The starting design is a 93-residue minibinder that sits with its second strand laid edge to edge against a strand of the target, a nucleoside deaminase from Bacillota. All structures and binding effects described here come from computation rather than measurement.

Target sequence: MELKDDKYYINKAIELAYSAKKKGDNPFGSILVDESGNILMEDENTQITENDITGHPELKIARRAAEKYDKEFLKKCTMYNSAEPCTMCTGAIYWSGIGRIVFGISKKRLNELKSDGEGSIYYSIHELLGNSGKSFEVIGPMDGMKDEVEAPHK

Starting binder sequence: SEEELEELIEKLKEEIREKLKNLGVGEQVTIFVKDPKLRRVAAKIAEREFEEVKEEMEEEEEDINRLNVSRQEDGVYIRLKRLPSKKDEEENQ

Folding the sequences together gives this model.
């Protein structure tokens, strides 16, 4: 079976971001993919429609995955995210045991696209996981997909 | 060229192996890969070399080595870390 590349799966996460946006939620989507390339889980932001300040797709997937799969299996899985996981979600990912994280648009770039000028608290997932006591692979922002990853946020 | 990329790959493999084998208890080291062609394969190279060295160091019963690969806009950071083992901590008591 031919494995699809990271761009293919990031596009799937972007589709979920658009789905969330159409529902009136923040435009964020995520998927969990196993070592063979099968999509195990999909989720999208539900902060507004569910009145849930923690309604981030990354958090929900990490929690559900940890409940369903053991850490050895999850170590070989990849979470694909339309946007860089925030600090809250990075913590959930860390504890879940998911070993590979790919994201489309950086949090830094998202803050630049906001018109209010204040920005938000930003701390890189690269630094958070890179300085941790566990092994991870983190890829992002996605090279060669600038227009696609930014479009839901414009 | 392909020949230049192959040379870069072998150099990277050698550097990863050398640094991992010489890493002291509690130490970490970072290898930065900037070359556009090399960075595309750096994560796979690091993962493969990490696992090979780990197998060669069979005497370790605990998994005390860590590999963190971070692909960012400026390149790929390969972070190698050696954690204190329970054996190391007991010998220092």
């Amino acid at each position: 079976m031919e494995l699809k590349d990271d761009k293919y799966y990031i596009n799937k996460a972007i589709e979920l971001a658009y789905s969330a946006k159409k529902k009136g939620d923040n435009p964020f989507g995520s998927i969990l993919v196993d070592e063979s390339g099968n999509i195990l889980m999909e989720d999208e932001n539900t902060q507004i429609t569910e009145n849930d300040i923690t309604g981030h797709p990354e958090l929900k997937i990490a929690r559900r995955a940890a409940e369903k799969y053991d850490k050895e299996f999850l170590k070989k899985c990849t979470m694909y995210n339309s946007a860089e996981p925030c600090t809250m979600c990075t913590g959930a990912i860390y504890w879940s045991g998911i070993g590979r994280i790919v994201f489309g648009i950086s949090k830094k770039r998202l803050n630049e696209l906001k018109s209010d000028g204040e920005g938000s608290i930003y701390y890189s997932i690269h630094e958070l996981l890179g300085n941790s006591g566990k092994s991870f692979e983190v890829i992002g922002p996605m090279d060669g997909m600038k227009d696609e990853v930014e479009a839901p946020h414009k | 060229s392909e020949e230049e990329l192959e040379e870069l790959i072998e150099k990277l493999k050698e550097e990863i192996r050398e640094k991992l084998k010489n890493l002291g208890v509690g130490e970490q080291v970072t290898i930065f890969v900037k070359d556009p062609k090399l960075r595309r394969v750096a994560a796979k190279i690091a993962e493969r070399e990490f696992e090979e060295v780990k197998e060669e160091m069979e005497e370790e019963e605990e998994d005390i080595n860590r590999l963190n690969v971070s692909r960012q806009e400026d390149g790929v950071y390969i972070r190698l870390k050696r954690l204190p083992s329970k054996k190391d901590e007991e010998e220092n008591q």

Binder Leu67, Val69 and Arg71 make backbone hydrogen bonds along the target segment from Ser135 to Gly140. Between and beside them, binder Asn68, Ser70 and Gln72 face a target helix that carries His126 and Gly130. Binder Arg66, Arg79 and Lys81 hydrogen-bond to the backbone where this helix ends and turns into a loop, while Glu47, on the binder's second helix, lies near target Glu137. Each variant is made from the best design so far, the incumbent, and compared with it.

## Variant 1: Glu73Pro

Binder Glu73, in the loop after the second strand, rests against target Pro141. In simulations of the complex, the Glu73Pro variant is predicted to bind more favorably than the incumbent, and so takes its place. The proline keeps the contact with Pro141. Its ring probably suits this nonpolar neighbor better than a carboxylate does, and may also stiffen the loop.

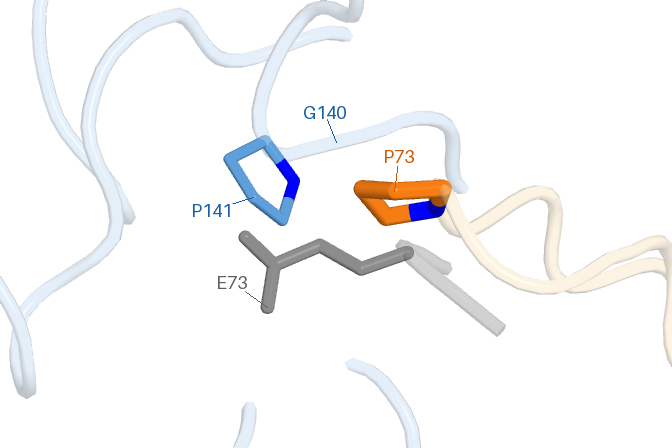
Glu73Pro beside target Gly140 and Pro141, with the old side chain in gray, the new one in orange and target residues in blue. These views use one predicted model apiece and draw its polar contacts as dashes; the discussion ignores those that don't recur across predictions.

## Variant 2: Leu67Phe

Binder Leu67, early in the second strand, hydrogen-bonds through its backbone to target Ser135 and Phe136. Our model estimates that Leu67Phe greatly diminishes binding, and the replacement is dropped. No reliable placement of the binder emerges, so there are no new contacts to read. The bulkier, more rigid ring may be hard to accommodate at this end of the paired strands.

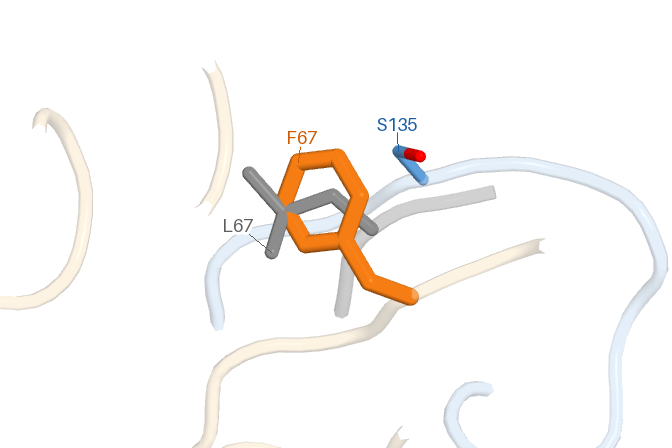
Leu67Phe beside target Ser135.

## Variant 3: Gln28Glu + Pro73Gly

Binder Gln28, in the first strand, only grazes target Asn131, while Pro73 lies against target Pro141. In comparison to the incumbent, the binder carrying Gln28Glu + Pro73Gly shows a large loss of predicted affinity, and neither replacement is kept. The model cannot settle on a bound arrangement. Glycine may loosen the loop and give up the contact with Pro141, but the added negative charge at position 28 could also be responsible.

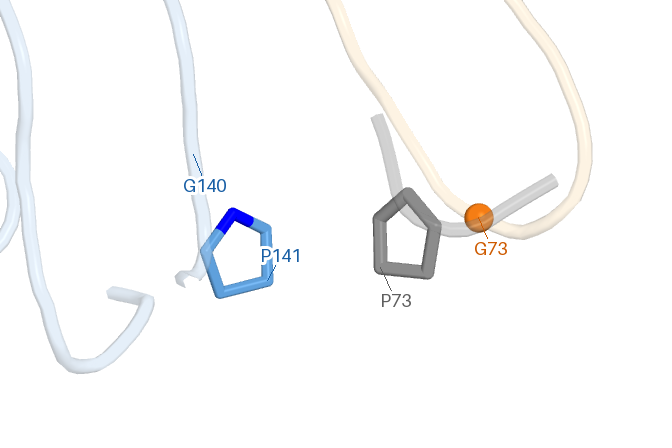
Pro73Gly near target Gly140 and Pro141, with the variant laid onto the earlier design's pose.

## Variant 4: Val69Ile

Binder Val69, in the middle of the second strand, pairs with the backbone of target Phe136 and Val138 and leans on Glu137. With Val69Ile, the modelled interaction is essentially undisturbed, and the incumbent stays. Isoleucine makes the same contacts. Both residues are β-branched and well suited to strands, and the extra carbon apparently finds little to do.

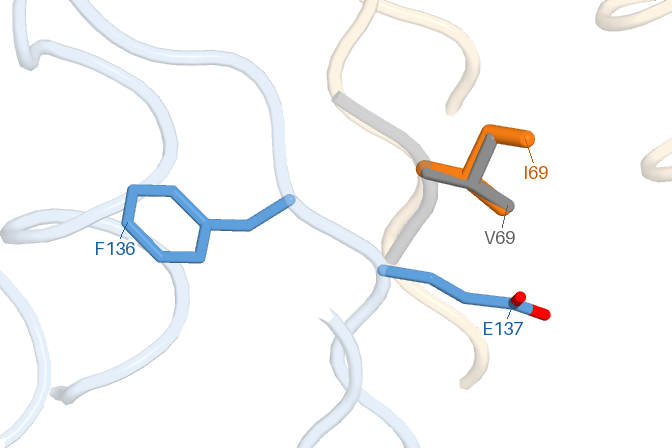
Val69Ile beside target Phe136 and Glu137.

## Variant 5: Asn68Leu

Binder Asn68, on the second strand, touches target Gly130 and hydrogen-bonds to the backbone of Lys134 and Phe136. When Asn68Leu is introduced, the complex is predicted to be weaker, so asparagine remains.

Leucine trades those hydrogen bonds for nonpolar contact with target Leu129, Gly130 and Phe136. Nearby, binder Arg79 loses its hydrogen bonds to target Gly130 and Asn131, and binder Lys81 loses its bond to the Asn131 backbone. The branched side chain may fit awkwardly enough to disturb its neighbors, so that the new packing does not repay the cost.

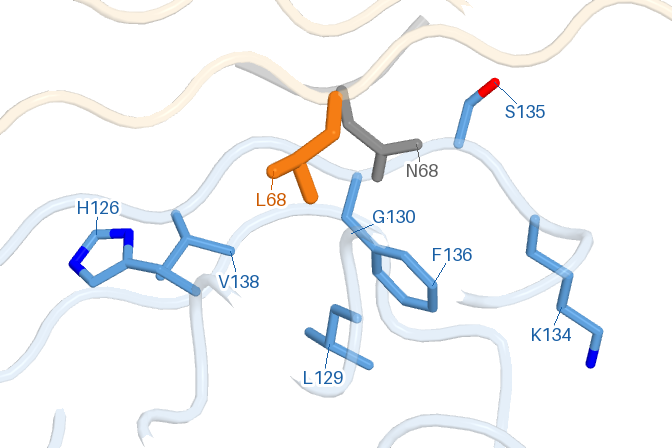
Asn68Leu among target His126, Leu129, Gly130, Lys134, Phe136 and Val138.

## Variant 6: Leu83Arg

Binder Leu83, in the loop after the third strand, lies against target Gly133. The Leu83Arg variant is predicted to bind less favorably than the incumbent and is set aside. Arginine makes only glancing contact with Gly133. Glycine exposes a flat patch of backbone, which a compact nonpolar side chain probably covers better than a long, charged one.

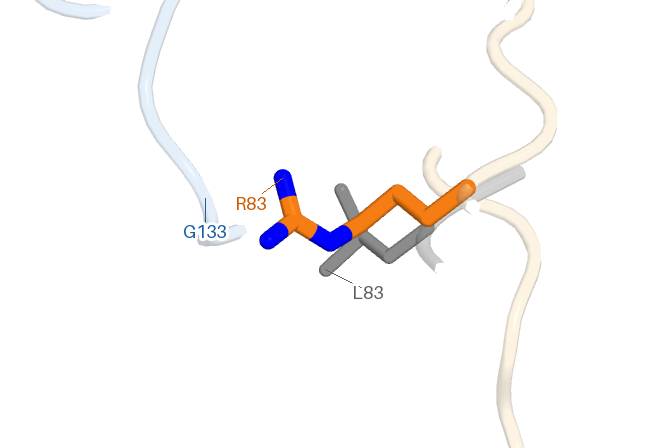
Leu83Arg beside target Gly133.

## Variant 7: Arg79Asn

From the third strand, binder Arg79 forms a salt bridge with target Glu127, packs against Gly130, and hydrogen-bonds to Asn131 and the Gly130 backbone. Our model estimates that Arg79Asn sharply diminishes binding, and arginine is retained. The variant has no dependable bound structure. Asparagine is neutral and much shorter, so it probably can neither replace the salt bridge nor span the end of the target helix.

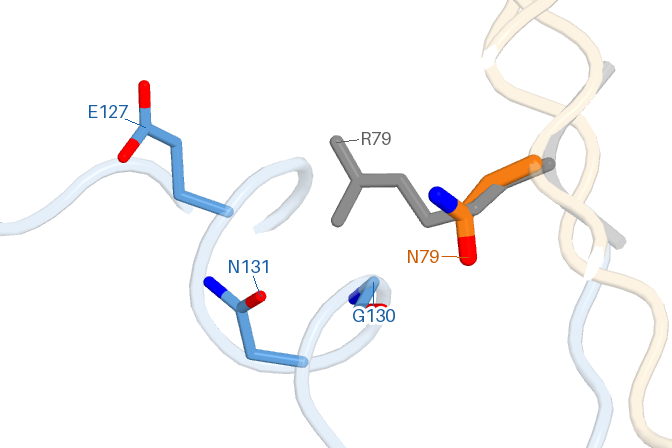
Arg79Asn near target Glu127, Gly130 and Asn131.

## Variant 8: Val69Ile + Arg71Gln

Binder Val69 pairs with target Phe136 and Val138 and touches Glu137. Further along the strand, binder Arg71 pairs with target Val138 and Gly140, rests on Ile139, and comes close to the like charge of Arg100. Compared with the incumbent, the binder carrying Val69Ile + Arg71Gln shows a gain in predicted affinity, and both replacements are carried forward.

The strand pairing and packing persist, while Gln71 removes the clash of charges and adds a hydrogen bond to target Glu137. Since Val69Ile alone makes little difference, the gain seems to come from Gln71 or from the combination. It need not be a benefit that glutamine would bring in every setting.

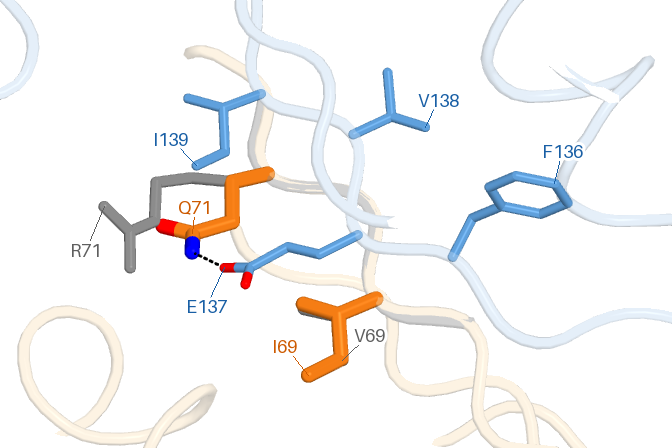
Val69Ile + Arg71Gln along target Phe136, Glu137, Val138 and Ile139.

## Variant 9: Leu67Phe

Leu67Phe is now tried on the new incumbent, where binder Leu67 still bonds through its backbone to target Ser135 and Phe136. Due to this replacement, the computed interaction is undermined, and leucine stays.

This time the contacts can be read. Phe67 keeps the backbone bonds and leans on Ser135, and binder Leu83 settles against target Gly133, but binder Gln71 loses its hydrogen bond to target Glu137. These small changes do not clearly explain the result, although the ring is now disfavored in two different backgrounds.

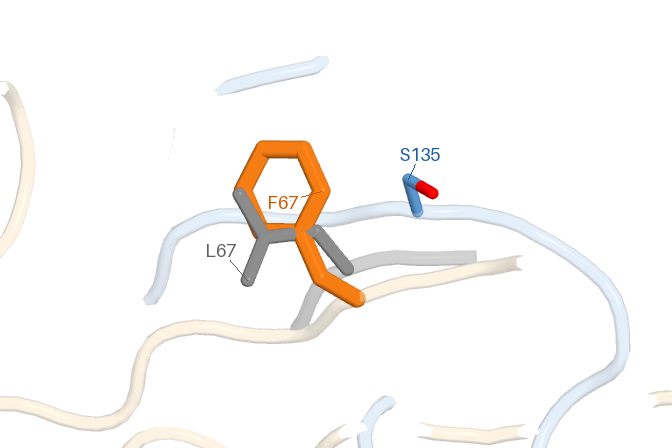
Leu67Phe next to target Ser135.

## Variant 10: Glu62Asp + Gln72Gly

Binder Glu62 lies in a loop with no lasting target contact, whereas Gln72, at the end of the second strand, rests on target His126. When Glu62Asp + Gln72Gly is introduced, the predicted complex is much weaker, and the pair is discarded. No trustworthy docked position is found. Glycine is the likelier cause, since it removes the side chain that meets His126 and favors strands poorly, but neither replacement is tested alone.

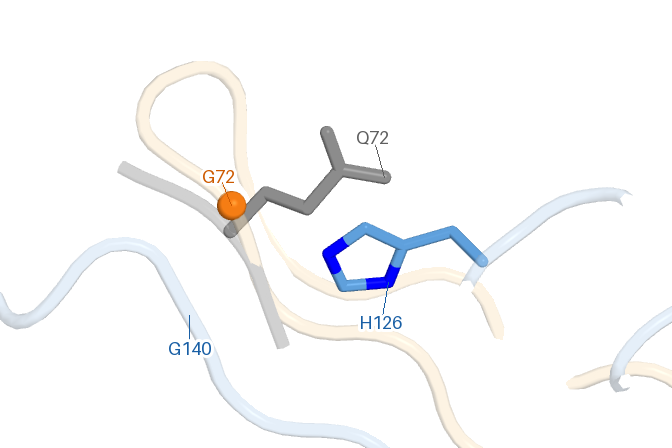
Gln72Gly near target His126 and Gly140.

## Variant 11: Ala43Ser + Asn68Met + Gln72Arg

Binder Ala43, on the second helix, just brushes target Glu137. Binder Asn68 touches target Gly130 and bonds to the Lys134 and Phe136 backbone, and binder Gln72 rests on target His126. In simulations, the Ala43Ser + Asn68Met + Gln72Arg variant is predicted to bind more favorably than the incumbent and succeeds it.

Ser43 hydrogen-bonds to Glu137. Met68 gives up the asparagine's hydrogen bonds and nestles among target His126, Leu129, Gly130, Phe136 and Val138. Arg72 keeps the His126 contact and adds a salt bridge to target Glu127, while binder Leu83 gains contact with target Gly133.

Unbranched, flexible methionine may fit between the target's helix and strand in a way that leucine does not. All three replacements make chemical sense, however, and the gain cannot be assigned to any one of them.

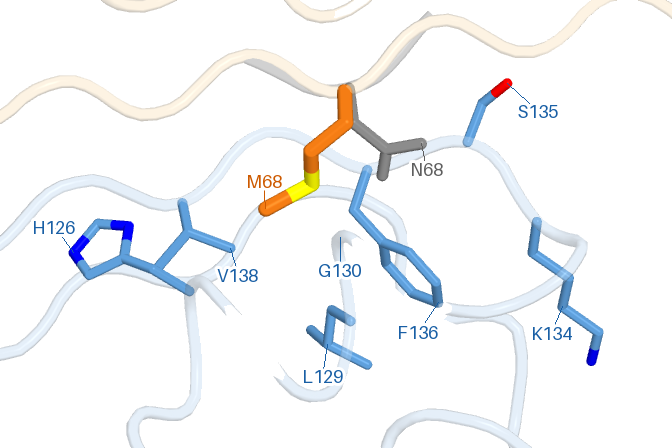
Asn68Met among target His126, Leu129, Gly130, Lys134, Phe136 and Val138.

## Variant 12: Glu47Lys

Binder Glu47, a helical turn from Ser43, holds its negative charge close to that of target Glu137. Our model estimates that Glu47Lys boosts binding, and this variant becomes the incumbent. Lysine forms a salt bridge with Glu137, although it also lies near the positive charge of target Arg100. Turning a repulsion into an attraction apparently outweighs that drawback.

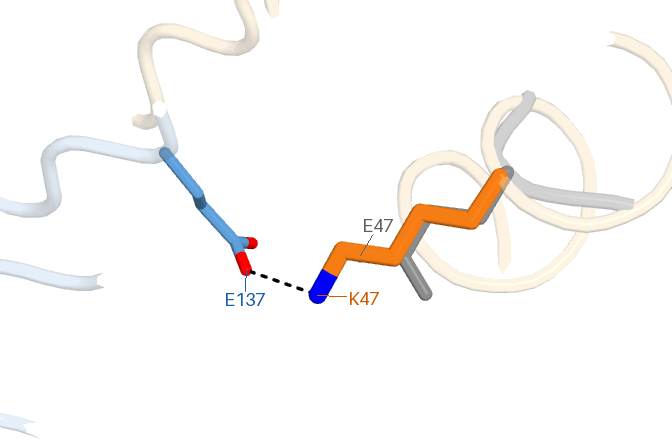
Glu47Lys beside target Glu137.

## Variant 13: Arg66Glu

Binder Arg66, at the start of the second strand, hydrogen-bonds to the backbone of target Gly133 and lies along Gly133 and Lys134. Relative to the incumbent, the binder carrying Arg66Glu shows a large loss of predicted affinity and is not kept.

Glu66 retains those contacts. Elsewhere, binder Lys81 loses its hydrogen bond to the target Ser132 backbone, and binder Lys47 is no longer close to target Arg100. The contacts hardly account for so large an effect. One possibility is that the backbone carbonyls at the end of the target helix favor a positive neighbor over a negative one.

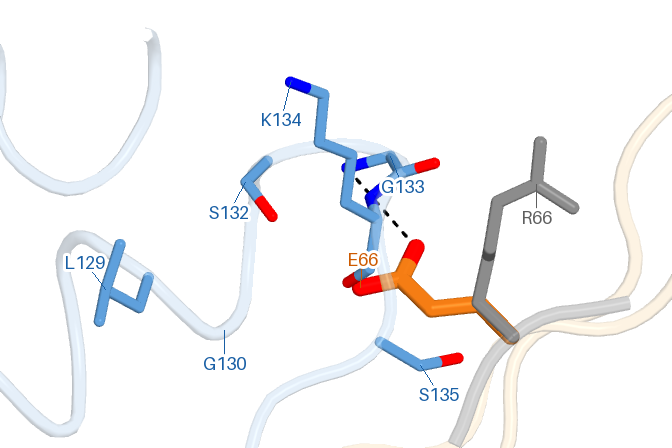
Arg66Glu beside the target stretch from Leu129 to Ser135, including Gly133 and Lys134.

## Variant 14: Gln71Ser

Binder Gln71 hydrogen-bonds to target Glu137, pairs with the backbone of Val138 and Gly140, and rests on Ile139. With Gln71Ser, the modelled interaction is largely undisturbed, and glutamine stays. Serine loses the bond to Glu137 but keeps the pairing and the Ile139 contact. That bond seems dispensable here, perhaps because binder Ser43 and Lys47 already engage Glu137.

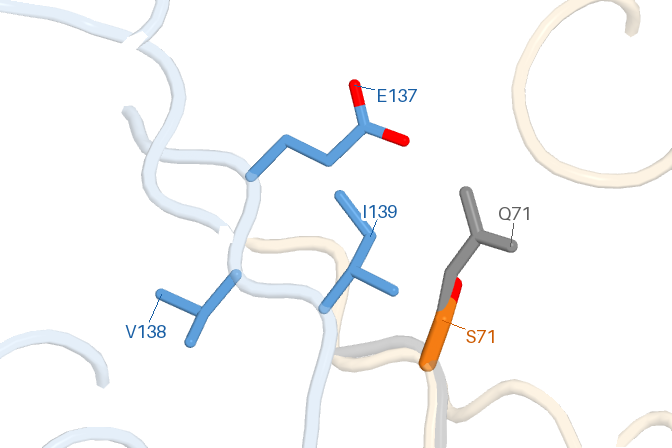
Gln71Ser beside target Glu137, Val138 and Ile139.

## Variant 15: Gln71Arg

Gln71Arg restores the starting residue where binder Gln71 bonds to target Glu137 and lies along Val138, Ile139 and Gly140. When it is introduced, the predicted complex is about as tight as before, and the incumbent stands.

Arginine keeps the backbone pairing and the Ile139 contact, without the Glu137 bond or its earlier close approach to target Arg100. Any advantage of glutamine in variant 8 therefore seems to depend on its surroundings. In this background, the backbone at position 71 appears to matter more than the side chain.

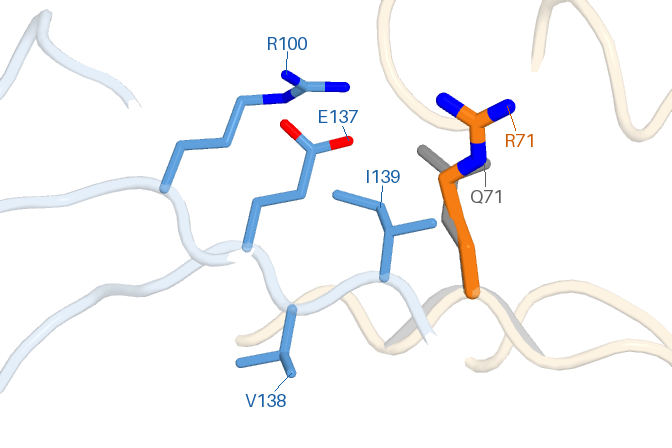
Gln71Arg near target Arg100, Glu137, Val138 and Ile139.

## Variant 16: Ile69Glu

Binder Ile69 pairs with target Phe136 and Val138, and its side chain leans on Glu137. In simulations, the Ile69Glu variant is predicted to bind far less favorably than the incumbent and is dropped. The model finds no convincing way to seat it. Glutamate would probably face the like charge of Glu137, and it lacks the nonpolar, β-branched shape that valine and isoleucine share.

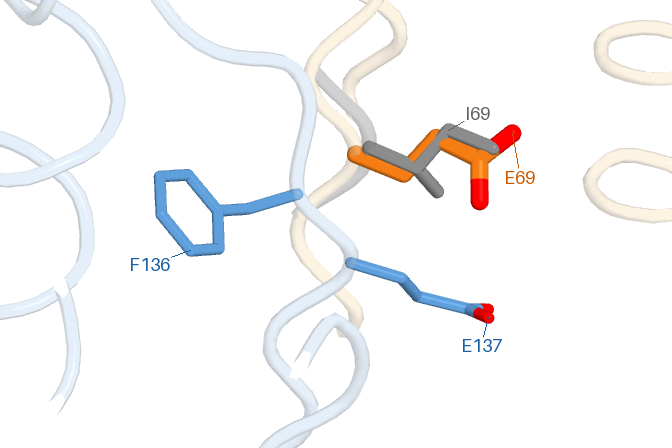
Ile69Glu near target Phe136 and Glu137, with the variant laid onto the earlier design's pose.

## The resulting design and what the target favors

The best design overall is variant 12, which differs from the start by Ala43Ser + Glu47Lys + Asn68Met + Val69Ile + Arg71Gln + Gln72Arg + Glu73Pro. It is predicted to bind far better than the starting design, and its interface is modelled with confidence.

Final binder sequence: SEEELEELIEKLKEEIREKLKNLGVGEQVTIFVKDPKLRRVASKIAKREFEEVKEEMEEEEEDINRLMISQRPDGVYIRLKRLPSKKDEEENQ

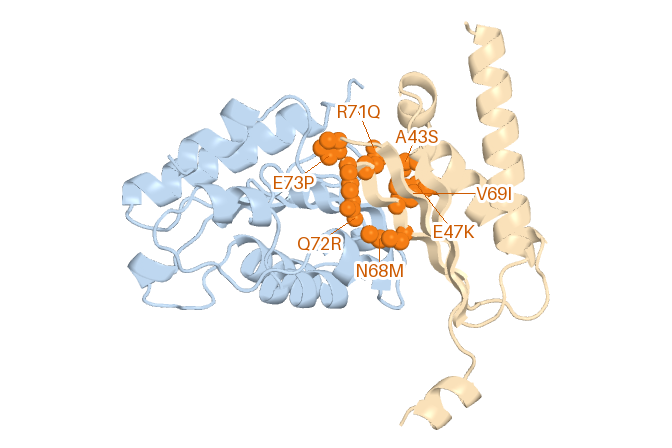
The whole final complex, with the target in pale blue, the binder in pale orange and side chains that differ from the start as orange spheres.

The predictions favor a binder strand that pairs with target Ser135 to Gly140 through positions 67, 69 and 71. Leucine is preferred to phenylalanine at 67, valine or isoleucine suits 69, and 71 accepts glutamine, serine or arginine in the final background. Target Glu137 is best met by lysine at binder position 47, with Ser43 as a plausible additional partner.

Against the target helix, the favored design has Met68 in the nonpolar groove, Ser70 hydrogen-bonded to His126, and Arg72 and Arg79 paired with Glu127. Met68 and Arg72, like Ser43, are supported only as a group, and Ser70 is never varied. Binder Arg66 and Lys81 hold the target backbone where the helix ends. At the margins, the predictions favor compact nonpolar residues, with binder Pro73 on target Pro141 and binder Leu83 on target Gly133.

They disfavor glutamate at binder positions 47, 66 and 69, leucine at 68, asparagine in place of Arg79 and arginine at 83. Glycine at 72 or 73 is also suspect, although each is seen only alongside another replacement.